The target is a transcription regulator AsnC/Lrp ligand binding domain-containing protein from Actinomycetes, possibly just one domain of it.

Target sequence: MVDPAAVGLGFEVLVNVTMEREDSATIGEFETALAAVREVRHAERLFGDPDYLLRVVTADLAGYAVLRDEKLATLPGVQRMTSTIVMKRIVEDRPLPVGPVHGTVRARPRRRQP

Starting antibody Fv, numbered sequentially along each chain: VH: DVQLQESGPGLVKPSQSLSLTCSVTGYSITSDGSWNWIRQFPGNKLEWMGYITFLGYAYYNPSLKNRVSITRDTSKNQFFLKLNSVTAEDTARYYCTRMRSPEDYWGQGTLVTVSA VL: DIVMTQSQKFMSTSVGDRVSITCKASQNVEFNVAWYQQKPGQSPKLLIYSALFRATGVPDRFTGSGSGTDFTLTINNMKSEDLADYFCQQYFVRHRTFGAGTKLELK

Every structure here, like every gain, loss or lack of change in binding, is a computational estimate rather than a measurement.

The first mutant is H:R100H+H:P102L+L:E30D+L:V93I (H: marks the antibody's heavy chain and L: its light chain; target residues have no prefix). In CDR-H3, H:R100 rests against E70 and H:P102 grazes V66. In CDR-L1, L:E30 lies on T82 and hydrogen-bonds to the S83 backbone, while L:V93 in CDR-L3 brushes Q79. Predicted binding is weaker, so the starting design remains the template, the best so far. L:D30 keeps the glutamate's contacts, L:I93 stays peripheral, H:H100 shifts to D69 and H:L102 meets V66. Between those two, H:S101 loses its hydrogen bonds to D69 and E70, a possible cause that cannot be traced to any single change.

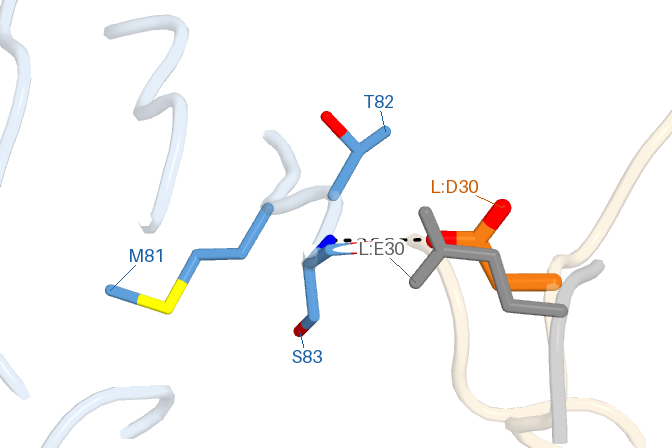
L:E30D beside M81, T82 and S83, with the old side chain gray, the new one orange and target residues blue. In every panel, a dashed line is a polar contact in that particular model; the text counts only contacts that most of the models share.

L:F53Y adds a hydroxyl to a CDR-L2 ring that sits on L61 and A62 in a target helix. This mutant is a poorer predicted binder. The tyrosine covers the same residues, but H:S101 and L:R94 each lose a hydrogen bond. The nonpolar patch probably offers the hydroxyl no partner.

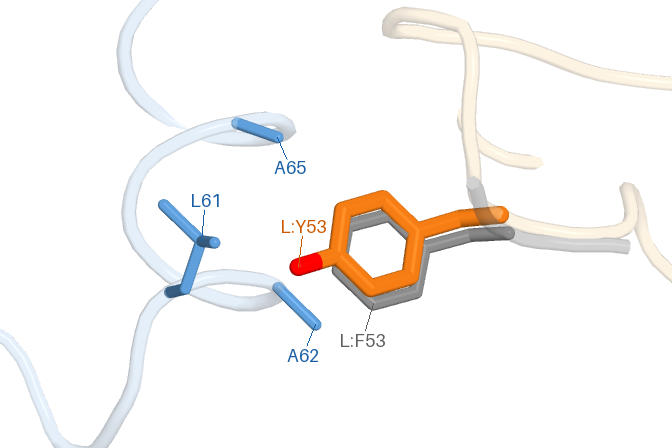
L:F53Y with L61, A62 and A65.

H:Y51F removes the hydroxyl from a CDR-H2 residue that only skims A73. Predicted binding is essentially unchanged, and the template stays. The phenylalanine has no lasting target contact, suggesting that the original touch contributes little.

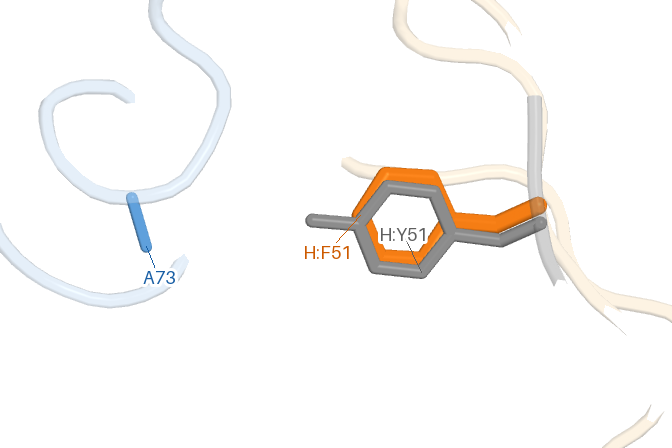
H:Y51F near A73.

Next comes H:G33K+H:Y51L+H:P102I+L:F92Y. The three heavy-chain residues lightly touch the helix running from V66 to T74, whereas L:F92 lies across R80 and T82 and bonds to R68 through its backbone. The predicted effect is strongly negative, and no reliable bound structure emerges. Lysine may crowd the space at CDR-H1's H:G33, but the changes cannot be judged separately.

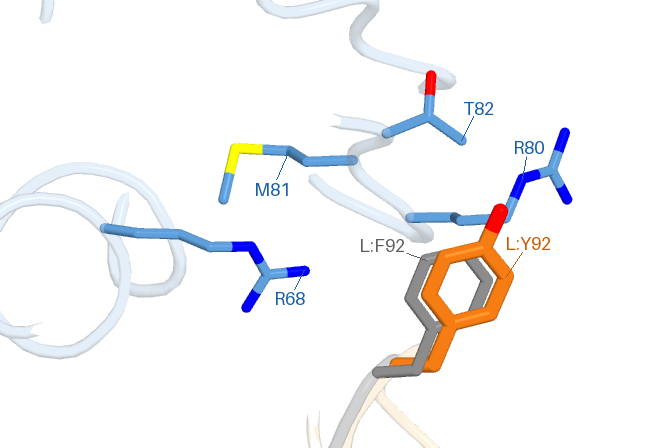
L:F92Y with R68, R80, M81 and T82.

L:F53V+L:V93W shrinks the ring on L61 and A62 and enlarges the valine at the edge of Q79. The pair is predicted to bind more weakly. L:V53 still reaches its patch, and L:W93 spreads over A73, V78, R80 and M81, bonding to the Q79 backbone. However, H:Y59 loses its bond to G77, H:R100 leaves E70 and L:F92 leaves R80. The new contacts may come at the expense of established ones, though either change could be responsible.

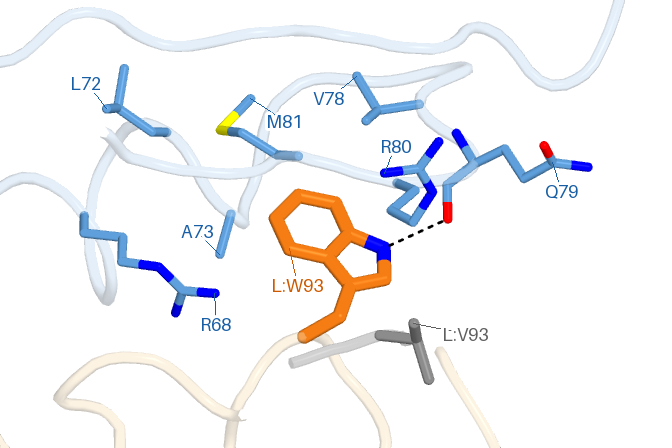
L:V93W among R68, A73 and V78 to M81.

H:S101A alters a serine that nestles against V66, hydrogen-bonds to D69 and uses its backbone to bond to E70. Predicted binding is sharply reduced, with no dependable placement on the target. Since alanine lacks only the hydroxyl, that group's bond to acidic D69 likely helps seat CDR-H3.

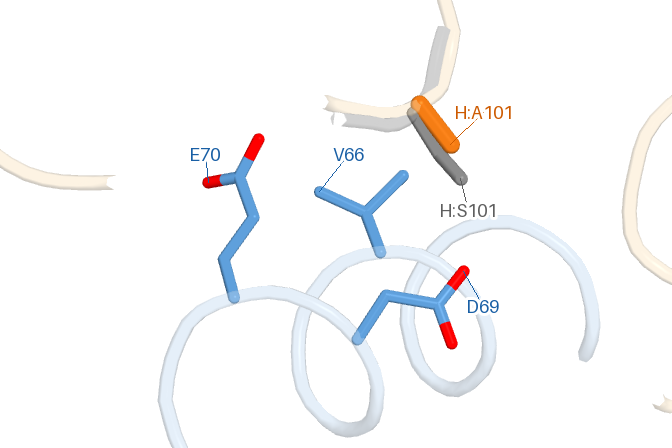
H:S101A facing V66, D69 and E70.

H:S101A+L:F92W combines that change with a larger ring at the position contacting R68, R80 and T82. It is a far poorer predicted binder than the template, and its docking is uncertain. The alanine alone does comparable damage, so we learn only that tryptophan does not rescue it.

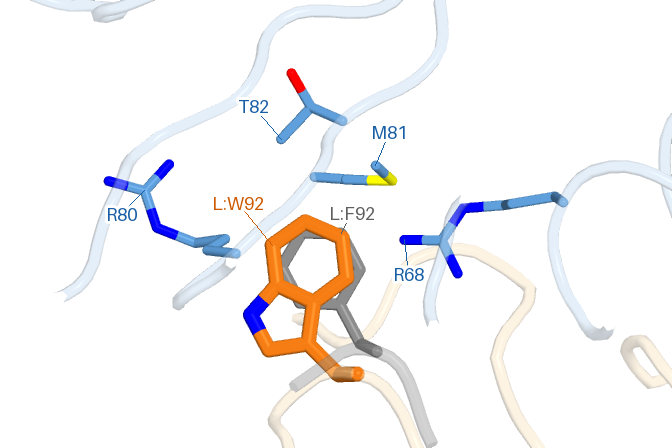
L:F92W with R68, R80, M81 and T82.

L:Y91F takes the hydroxyl off a CDR-L3 ring lying against D69. Predicted binding is stronger, and this mutant becomes the template. The ring stays on D69 and its backbone now bonds to R68, although H:S101 loses its backbone bond to E70. A small adjustment of the loop may underlie the gain.

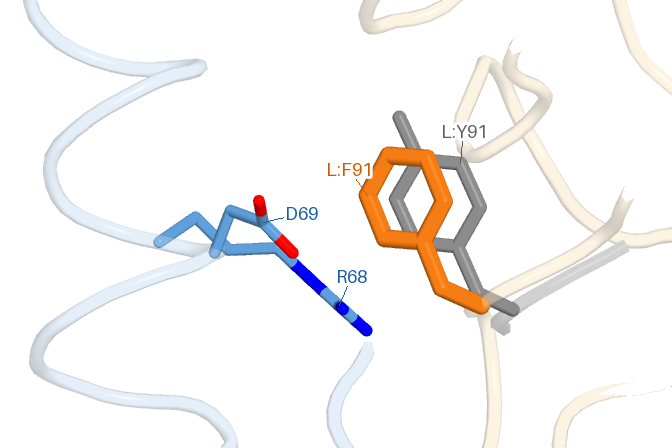
L:Y91F beside R68 and D69.

H:Y51F+L:L52M changes two marginal residues, the first near A73 and T74, the second in CDR-L2 near L61. The predicted effect is negative. Methionine settles onto L61, H:F51 has no steady contact, and L:R94 loses its bond to L75. H:Y51F alone was neutral despite losing that same bond, which casts suspicion on the methionine, but the template has changed since then.

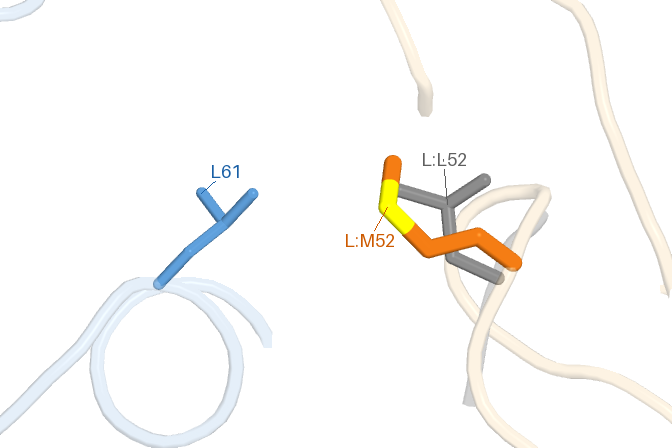
L:L52M next to L61.

H:E103D shortens a CDR-H3 residue with no persistent target contact. Predicted binding stays about the same, and the change is not kept. The aspartate also stays clear of the target. H:R98 loses its salt bridge to E70, so that pairing appears dispensable here.

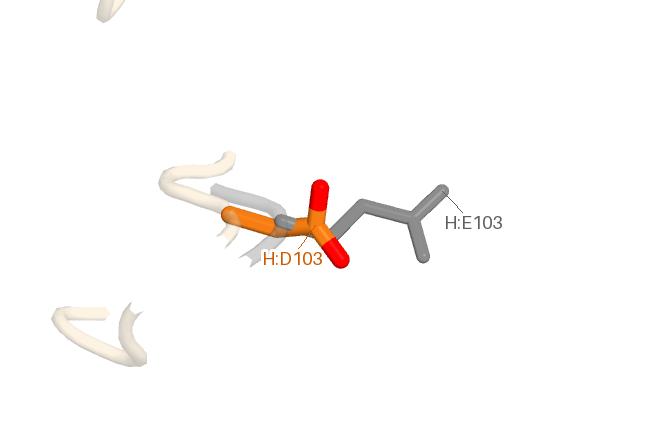
H:E103D, with no target residue close enough to draw.

L:R94A truncates the CDR-L3 arginine that forms a salt bridge with E20 and a hydrogen bond with the L75 backbone. The mutant is predicted to bind much more weakly. Alanine merely brushes Q79, and a new bond from H:Y59 to L75 does not compensate. Arginine's reach and charge probably let it hold an acid and the backbone of a neighboring loop at once.

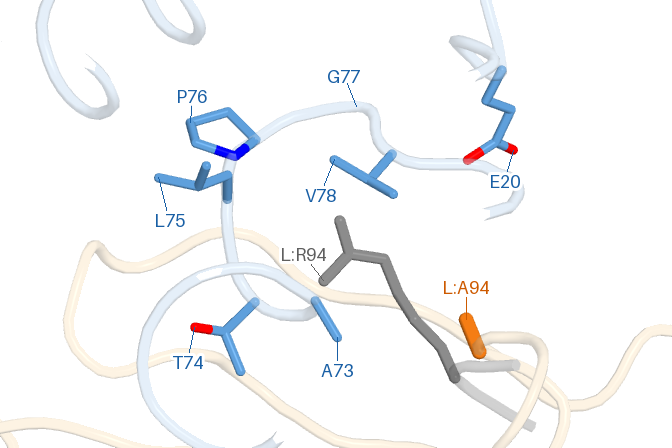
L:R94A with E20 and the stretch from A73 to V78.

L:F53W enlarges the ring that, in this template, covers L61, A62 and A65. Predicted binding is far weaker, and the complex cannot be modelled with confidence. Together with the tyrosine and valine mutants, this suggests a patch that suits phenylalanine's size and nonpolar character.

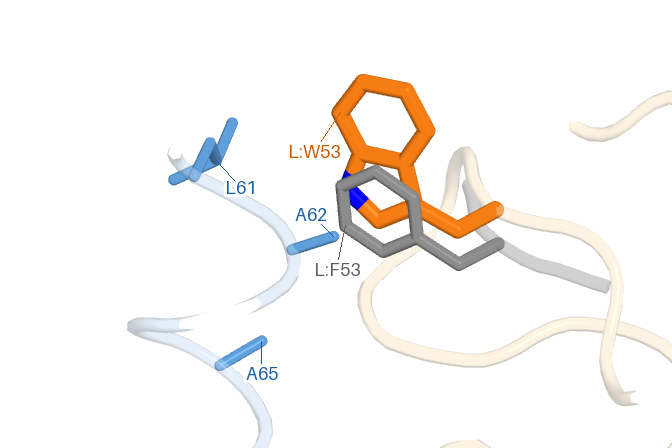
L:F53W over L61, A62 and A65.

H:Y51R puts a positive charge where tyrosine skims A73 and T74. Predicted binding is reduced, even though arginine gains a hydrogen bond to the A73 backbone. That bond may not repay the cost of partly burying a charge without an acidic partner.

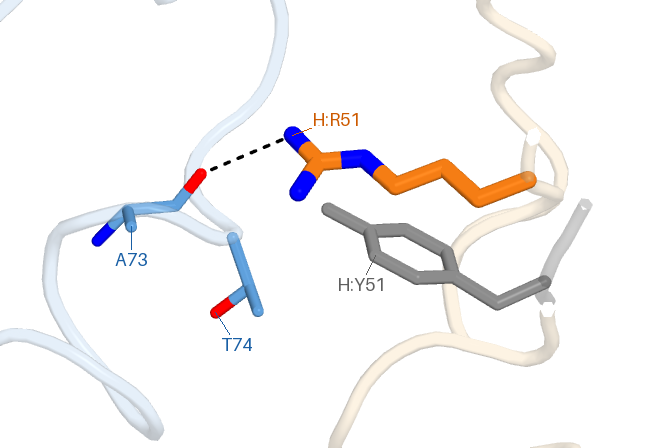
H:Y51R near A73 and T74.

In H:S101A+L:N32D, the serine being replaced now only lightly touches V66, D69 and E70, while the CDR-L1 asparagine leans on R68 and hydrogen-bonds to it. The predicted effect is severely negative, leaving no trustworthy pose. Aspartate might seem a natural partner for R68, but its own effect is hidden, since every mutant carrying H:S101A fares this badly.

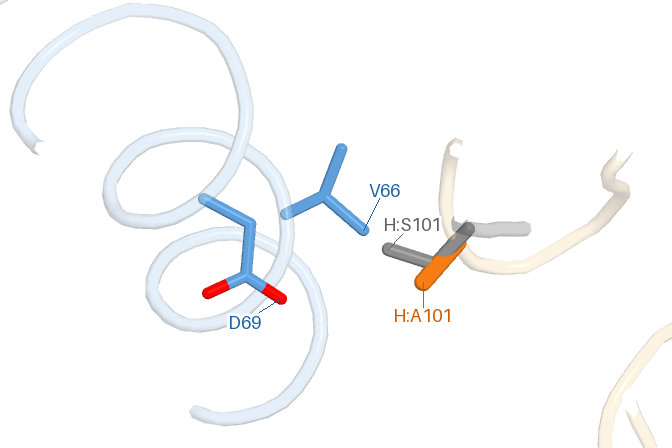
H:S101A beside V66 and D69.

H:F54H+H:M99R replaces a CDR-H2 ring that grazes E70 and a CDR-H3 methionine with no steady contact. The mutant is predicted to bind more tightly and becomes the template. H:R99 forms a salt bridge with D69, H:S101 regains its backbone bond to E70, and H:H54 makes no lasting contact. Extra positive charge facing this acidic stretch is a plausible reason, although neither change is tested alone.

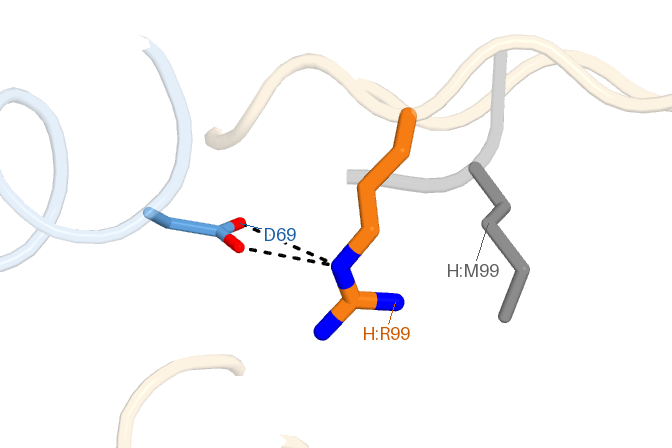
H:M99R with D69.

H:S34L+H:R100G+L:F91Y+L:H95P follows. H:S34 in CDR-H1 barely reaches T74, H:R100 grazes E70, L:F91 lies on D69, and L:H95 in CDR-L3 has no stable contact. Predicted binding is improved, and all four changes are kept. H:L34 now sits on A73 and T74, H:H54 joins it at T74, and the restored L:Y91 hydrogen-bonds to D69. H:G100 still just skims E70, and L:P95 stays off the target. The H:R99 salt bridge and L:F92's bond to R68 disappear. Better packing and reshaped loops may outweigh those losses, but no one change can take the credit, and the return of tyrosine suggests that the best ring at L:91 depends on its surroundings.

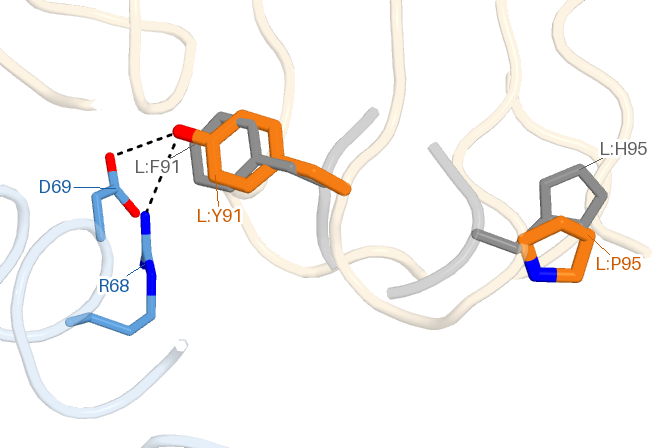
L:F91Y and L:H95P with R68 and D69.

This mutant is the best overall and a far better predicted binder than the start, with a confidently modelled interface. It carries H:S34L+H:F54H+H:M99R+H:R100G+L:H95P.

Final sequence: VH: DVQLQESGPGLVKPSQSLSLTCSVTGYSITSDGLWNWIRQFPGNKLEWMGYITHLGYAYYNPSLKNRVSITRDTSKNQFFLKLNSVTAEDTARYYCTRRGSPEDYWGQGTLVTVSA VL: DIVMTQSQKFMSTSVGDRVSITCKASQNVEFNVAWYQQKPGQSPKLLIYSALFRATGVPDRFTGSGSGTDFTLTINNMKSEDLADYFCQQYFVRPRTFGAGTKLELK

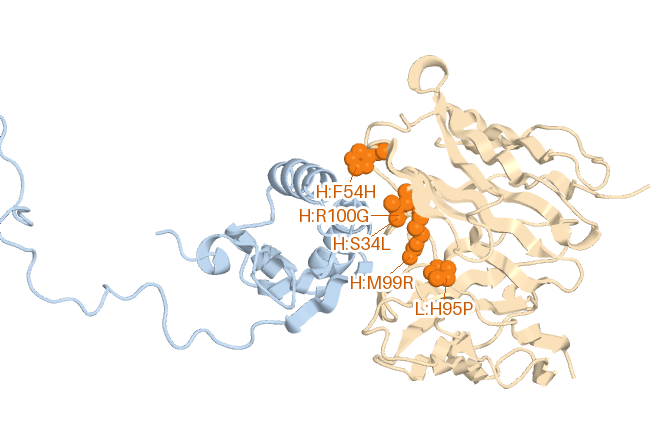
The final complex, with the target pale blue, the binder pale orange and side chains that differ from the start as orange spheres.

The predictions favor a binder that grips the helix from L61 to T74 and the loop and strand after it. The clearest needs are a small hydroxyl-bearing residue at H:101 for D69, arginine at L:94 for E20 and the loop backbone, and phenylalanine at L:53 for L61, A62 and A65. Either tyrosine or phenylalanine can serve at L:91, depending on context. Leucine at H:34 and arginine at H:99 belong to favored combinations, without individual evidence.

The final model also places aromatic rings on the target: H:Y57 on E29 and P76, L:F31 on L61, Y64 and R68, L:Y49 on A65 and V66, and L:F92 on R80 and T82. Polar groups complete the interface, with L:N32 and L:S50 bonding to R68, H:Y59 to G77 and L:E30 to S83, though these contacts are not tested in isolation.

The predictions argue against alanine at H:101 or L:94, tyrosine or tryptophan at L:53, and arginine at H:51. They also caution against adding bulk just to gain contacts, since the mutants with L:W93 or L:M52 touch more of the target at those positions yet are predicted to bind more weakly.